Tuning an antibody Fv against the helical surface of FliS

A helical surface that mixes amides, hydroxyls and charges with patches of hydrocarbon poses a chemical problem for an antibody. Polar groups give up water when they are covered and need new partners, while nonpolar patches need side chains of matching shape. The target here, the flagellar protein FliS from Nostoc, presented such a surface. All structures and binding outcomes below were predicted by computation, and none was measured.

Target sequence: MNDFTQTFLLRQEAQANLDNLVSNLQTIQTLLQEGQSPTIENIIKESIYLIEKIMPNLAFDNALKLTYLVRFLVNCLLDLETISSDTDKINQTIQEITIWHDTVITIFQSN

Starting Fv: VH: EVQLVESGGDLVKPGGSLKLSCAASRFTVRSVNMSWVRQTPDKRLEWVATIRVISGTTYYPDSVKGRFTISRDNAKNTLYLQMSSLRSEDTAMYYCAREQSNAFFYWGQGTSVTVSS VL: DVVMTQTPLSLPVSLGDQASISCRSSQSVLDSDGNTNLHWYLQKPGQSPKVLMYKVSNRFSGVSDRFSGSGSGTDFTLKISRVEAEDLGVYFCSQLLQLPYTFGAGTKLELK

Binder residues carry the prefix HC (heavy chain) or LC (light chain), and residues without a prefix belong to FliS. Numbering runs sequentially along each chain and follows no antibody convention. Each trial made one mutation in the baseline, the best design up to that point, and was compared with it.

1. Swapping in HC Ser101Met, in CDR-H3, was predicted to leave the Fv a weaker binder. The serine had hydrogen-bonded to Glu46, whereas with methionine the Fv could not be placed reliably on the target. A longer, nonpolar side chain probably made a poor neighbour for that carboxylate. The serine stayed.

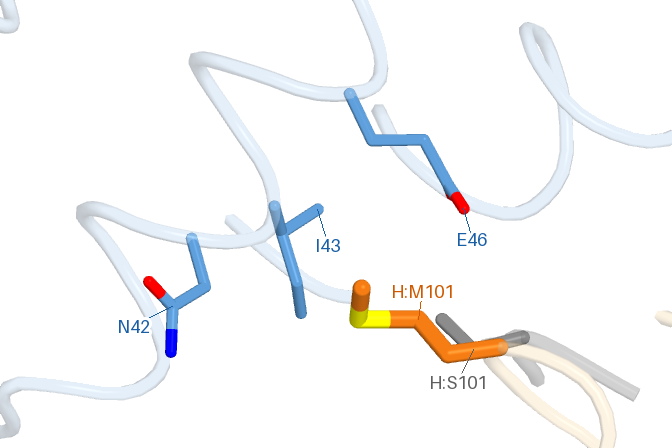
HC Ser101Met beside Asn42, Ile43 and Glu46, with the old side chain in gray, the new one in orange and target residues in blue. The close-ups each come from a single predicted structure, whose polar contacts are dashed; only those that persist from model to model count as bonds in the text.

2. The LC Tyr54Asp variant, altered in the framework, looked like a worse binder than the baseline in the model. Tyrosine had hydrogen-bonded to Asn42, and the aspartate variant gave no dependable complex. The mutation removed a ring, shortened the reach and added a charge, any of which could have mattered. It was dropped.

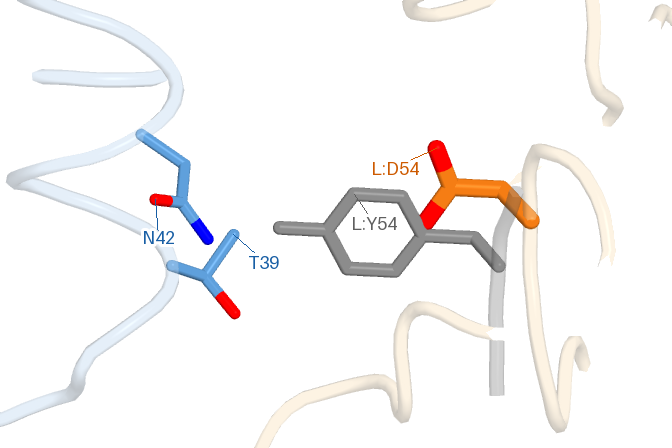
LC Tyr54Asp with Thr39 and Asn42.

3. For HC Gln100Phe, in CDR-H3, predicted affinity showed a large decline from the baseline. Glutamine had hydrogen-bonded to Asn24 and Thr27 while resting against both and against Ile43. With phenylalanine the binding arrangement became uncertain. A rigid ring with no donor or acceptor was presumably ill suited to this largely polar spot, and the mutation was discarded.

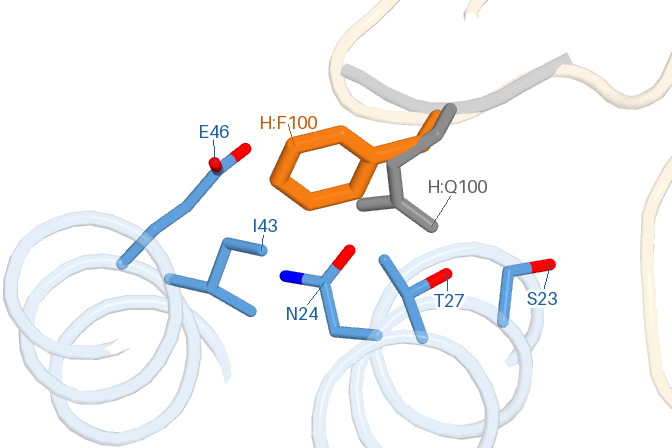
HC Gln100Phe among Ser23, Asn24, Thr27, Ile43 and Glu46.

4. In this model, HC Ser31Arg, in CDR-H1, appeared to leave the Fv no better or worse at binding. Serine had touched and hydrogen-bonded to His101. Arginine lost that bond but lay against Gln26 and His101 and formed a salt bridge with Asp102. Hydrogen bonds also appeared elsewhere, to Ser23, Asp19 and Asn42. The added contacts brought no net benefit, perhaps because ordering and desolvating a long charged side chain is costly. The baseline was unchanged.

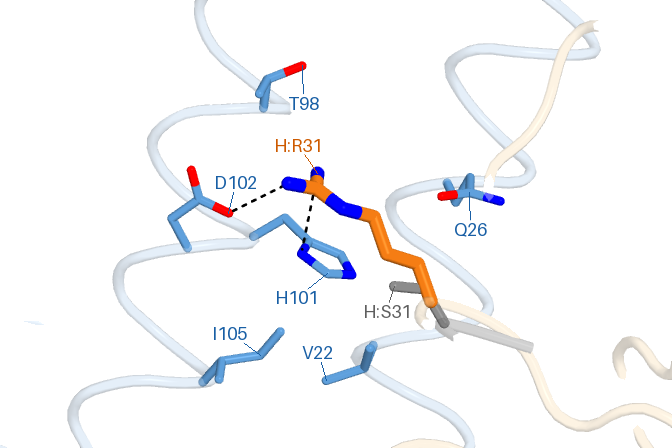
HC Ser31Arg near Val22, Gln26, His101, Asp102 and Ile105.

5. Introducing HC Ile54Pro into CDR-H2 weakened predicted binding. Isoleucine had only grazed Phe108, yet the proline variant had no trustworthy placement. So faint a contact hardly explained the result. Proline restricts the backbone and lacks an amide hydrogen, so the loop itself may have suffered. Isoleucine was retained.

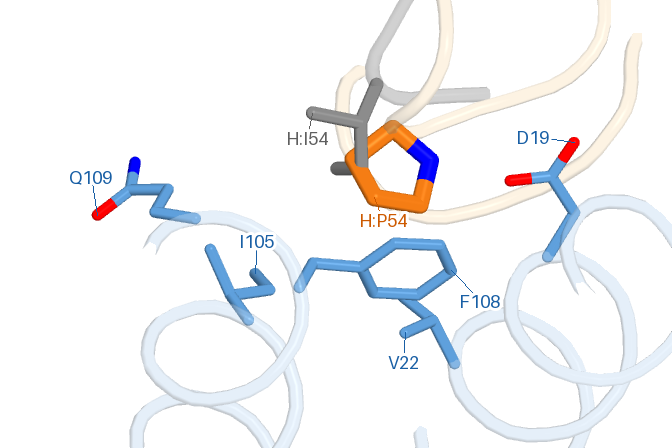
HC Ile54Pro near Asp19, Val22, Ile105, Phe108 and Gln109.

6. The HC Asn33His variant, changed in CDR-H1, was modelled as a better binder than the baseline. Asparagine had scarcely reached Ser23, whereas histidine settled against Asp19 and hydrogen-bonded to Asn20. Elsewhere, HC Gln100 gained a hydrogen bond to Ser23 and HC Tyr106 one to Glu34, while HC Val32 lost contact with Ser23. The imidazole seemed to fill underused space while remaining polar enough for its neighbours. This variant became the baseline.

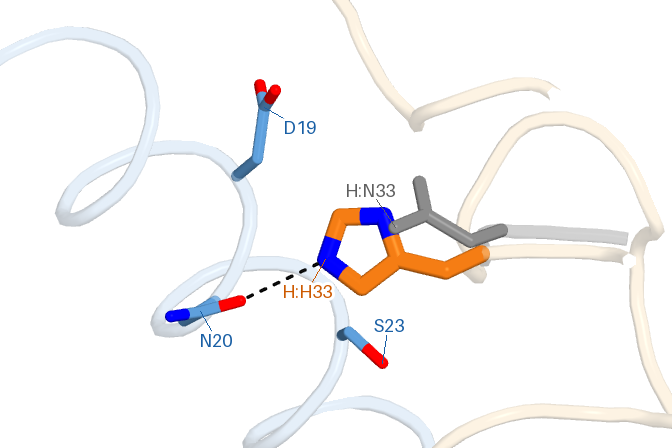
HC Asn33His with Asp19, Asn20 and Ser23.

7. With HC Ser31Leu, computed affinity showed no real departure from the baseline. Leucine gave up the hydrogen bond to His101 but kept touching that residue and also reached Val22. Nonpolar contact may have offset the lost bond. Since arginine had also made little difference, this CDR-H1 position appeared tolerant. Serine remained.

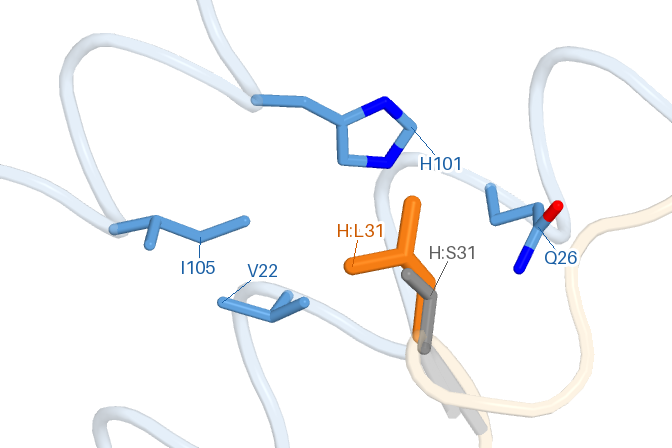
HC Ser31Leu near Val22, Gln26, His101 and Ile105.

8. In the prediction, LC Phe60Thr, in CDR-L2, left the Fv worse at binding FliS. The phenyl ring had covered Leu31 and Thr39, and with threonine no reliable complex emerged. A short, partly polar side chain probably could not span this patch of hydrocarbon. The ring was kept.

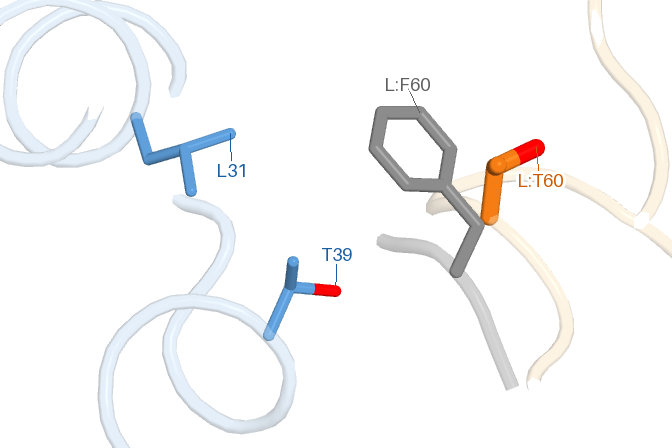
LC Phe60Thr with Leu31 and Thr39.

9. Swapping in HC Val32Ser, in CDR-H1, was expected to make the Fv a stronger binder. Valine had simply leaned on Gln26. Serine hydrogen-bonded to it, and the backbone of HC Ser31 gained a bond to the same residue. The smaller, polar side chain seemed to let the loop satisfy an amide that valine had merely covered. The mutation joined HC Asn33His in the baseline.

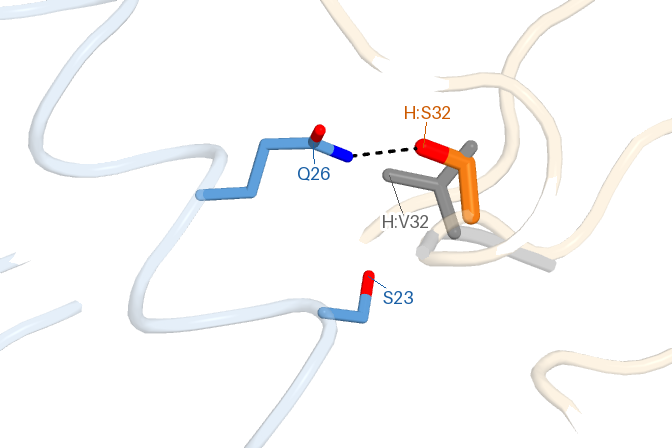
HC Val32Ser with Ser23 and Gln26.

10. The HC Gln100Asn variant looked like a better binder than the baseline in the model. Asparagine preserved glutamine's hydrogen bonds to Ser23, Asn24 and Thr27 and still rested on Thr27. It no longer reached Ile43, which HC Phe105 now contacted. The shorter amide plausibly made the same bonds with less flexibility to lose and left room for the neighbouring ring. Together with the phenylalanine result, this suggested a spot suited to compact polar groups. The mutation was carried forward.

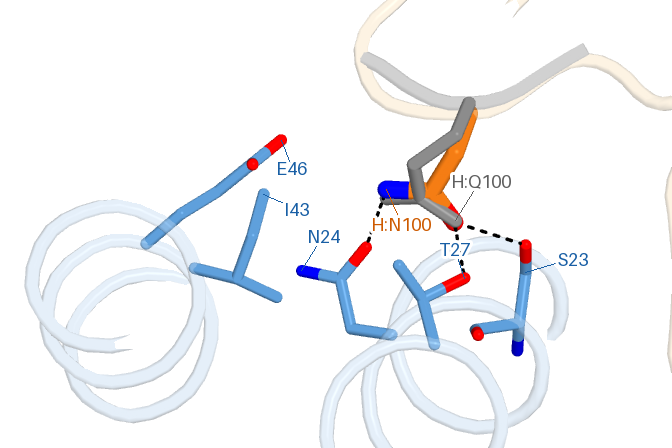
HC Gln100Asn among Ser23, Asn24, Thr27, Ile43 and Glu46.

11. For HC Phe27Leu, in CDR-H1, predicted affinity fell below the baseline. Phenylalanine had lain against Gln26, which leucine only brushed. HC Arg98 also shifted, losing its hydrogen bond to Thr30 and bonding to the side chain and backbone of Ser23. The ring may have both covered the target and supported nearby residues, so it stayed.

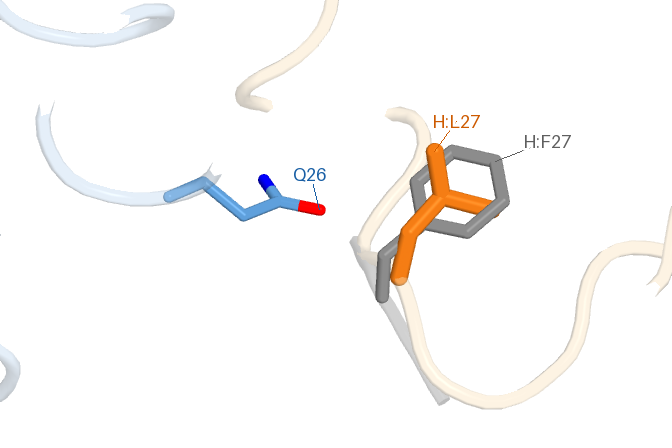
HC Phe27Leu with Gln26.

12. In this model, HC Arg52Gln, in CDR-H2, appeared to leave binding about the same. Arginine had formed a salt bridge with Asp19 and a hydrogen bond with Asn20. Glutamine made no lasting contact, and HC His33 also drew away from Asp19. The contacts did not explain the unchanged outcome, although salt bridges often barely repay their desolvation. The baseline kept arginine.

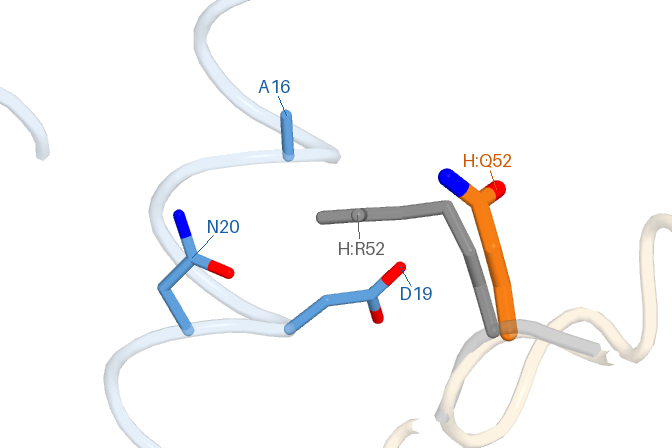
HC Arg52Gln near Ala16, Asp19 and Asn20.

13. Putting LC Arg59Tyr into CDR-L2 was predicted to leave an equally good binder. Both residues hydrogen-bonded to Thr39 through the backbone, which likely explained why side-chain identity mattered so little. The mutation was not adopted.

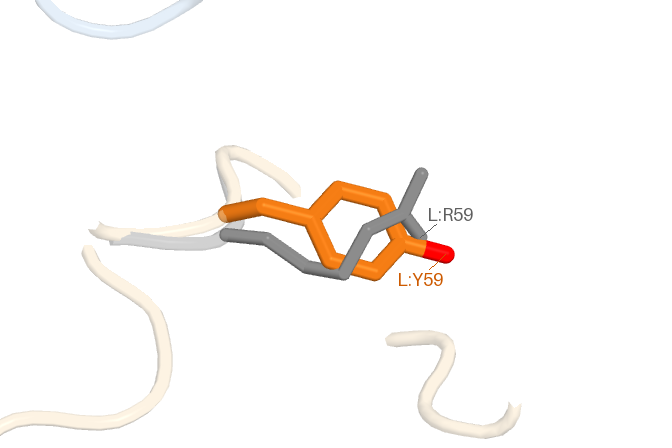
LC Arg59Tyr, with no target residue close enough to be drawn.

14. The HC Tyr106Arg variant, altered in CDR-H3, was modelled as a far worse binder than the baseline. Tyrosine had lain across Thr30 and Glu34 and hydrogen-bonded to the latter. Arginine offered only a salt bridge to Glu34. Meanwhile, HC Arg98 lost its bond to Thr27 and HC Phe105 its contact with Ile43. Pairing charges apparently could not replace a ring that covered the helix and perhaps braced the loop. Tyrosine remained.

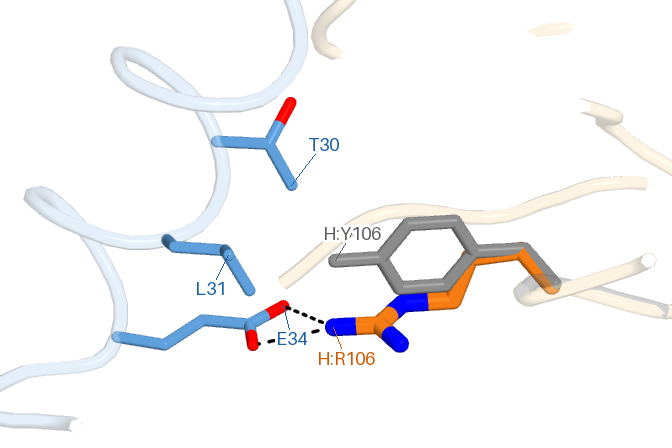
HC Tyr106Arg with Thr30, Leu31 and Glu34.

15. With HC Val53Lys, in CDR-H2, computed affinity dropped far below the baseline. Valine had sat against Asp19 and Val22, and the lysine variant could not be positioned with any certainty. Although an amine might have paired with Asp19, the long side chain probably lacked room so close to the helix. The mutation was set aside.

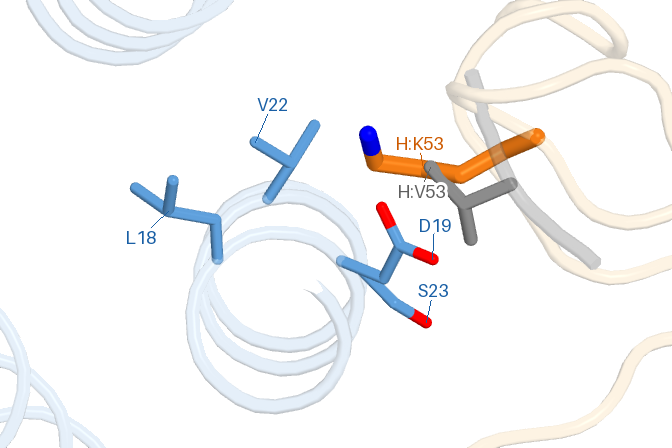
HC Val53Lys near Leu18, Asp19, Val22 and Ser23.

16. In the prediction, HC Arg30Gln, in CDR-H1, left the Fv neither better nor worse at binding. Arginine had only skimmed Gln109, and glutamine held no stable contact. The position seemed too peripheral to contribute much, and the baseline stood.

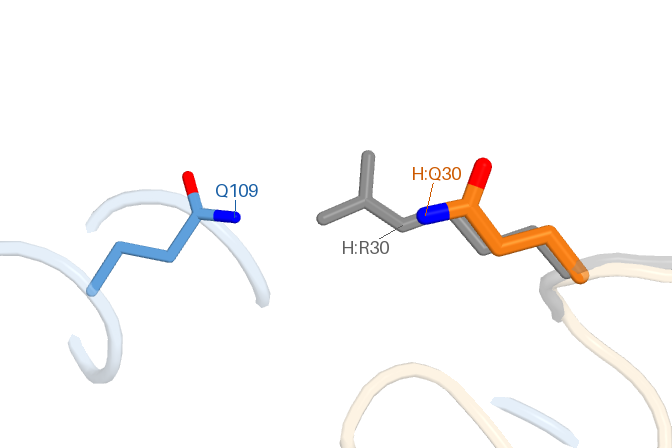
HC Arg30Gln with Gln109.

17. Swapping in HC Val53Ser was predicted to leave the Fv a stronger binder. In place of valine's nonpolar contacts with Asp19 and Val22, serine hydrogen-bonded to both the side chain and the backbone of Asp19. HC His33 gained contact with Ser23, while HC Arg52 closed against Asp19 and bonded to the backbone of Ala16. Given the lysine result, small size and a well-placed hydroxyl seemed to matter more here than opposite charge. This variant became the baseline.

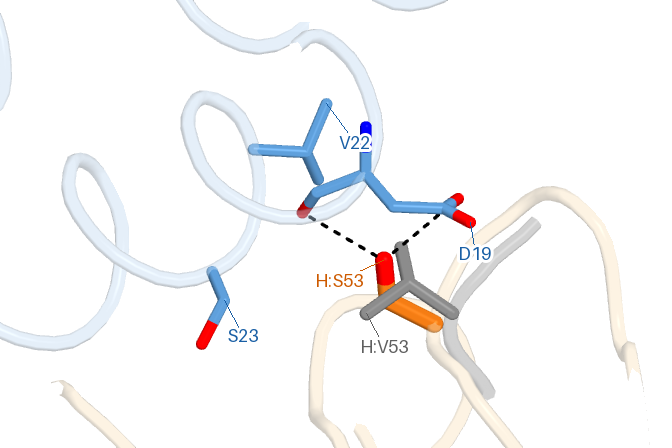
HC Val53Ser with Asp19, Val22 and Ser23.

18. The LC Tyr54Phe variant looked about as good a binder as the baseline in the model. Phenylalanine lost the hydrogen bond to Asn42 but rested against it and kept tyrosine's contact with Thr39. Set beside the aspartate result, this suggested that the ring mattered more than its hydroxyl. Tyrosine was retained.

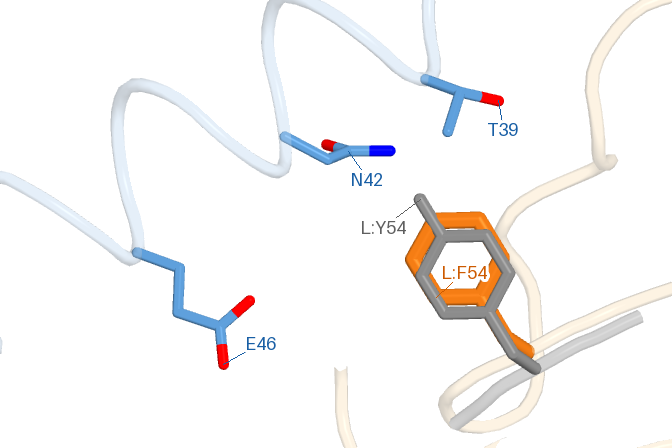
LC Tyr54Phe near Thr39, Asn42 and Glu46.

The best design overall came from trial 17 and carried HC Val32Ser, HC Asn33His, HC Val53Ser and HC Gln100Asn, with the light chain unchanged. It was predicted to bind far better than the starting Fv, and its interface was modelled with confidence.

Final Fv: VH: EVQLVESGGDLVKPGGSLKLSCAASRFTVRSSHMSWVRQTPDKRLEWVATIRSISGTTYYPDSVKGRFTISRDNAKNTLYLQMSSLRSEDTAMYYCARENSNAFFYWGQGTSVTVSS VL: DVVMTQTPLSLPVSLGDQASISCRSSQSVLDSDGNTNLHWYLQKPGQSPKVLMYKVSNRFSGVSDRFSGSGSGTDFTLKISRVEAEDLGVYFCSQLLQLPYTFGAGTKLELK

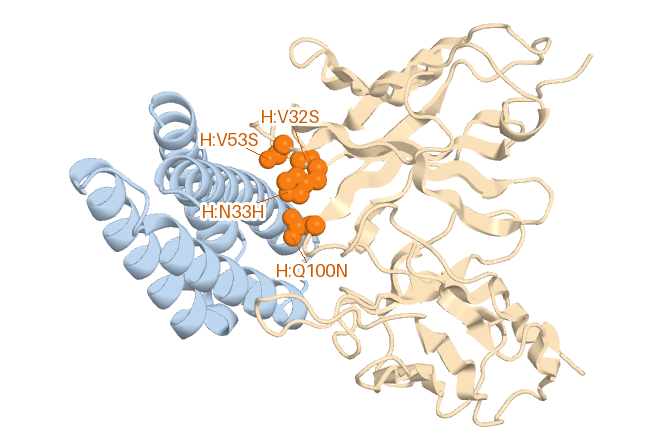
The whole final complex, with FliS in pale blue, the Fv in pale orange and the side chains that differ from the start as orange spheres.

The predictions favored compact hydrogen-bonding side chains along the polar stretch from Asp19 to Thr27. These were HC Ser53 at Asp19, HC His33 at Asn20, HC Ser32 at Gln26, and HC Asn100 at Ser23, Asn24 and Thr27. HC Ser101 served a similar role at Glu46. Around them, the predictions favored aromatic rings: HC Phe27 at Gln26, HC Tyr106 over Thr30 and Glu34, LC Phe60 over Leu31 and Thr39, and tyrosine or phenylalanine at LC 54 beside Asn42. HC Arg98, LC Asp33 and LC Lys55 also made polar contacts, but their importance went untested.

HC 30, HC 31, HC 52 and LC 59 tolerated the replacements tried, with no predicted gain. The changes to avoid were bulky side chains at HC 53, HC 100 or HC 101, proline at HC 54, and loss of the interface rings. A new salt bridge was no assurance of better predicted binding, and this surface appeared to reward close-fitting neutral polar groups more than added charge.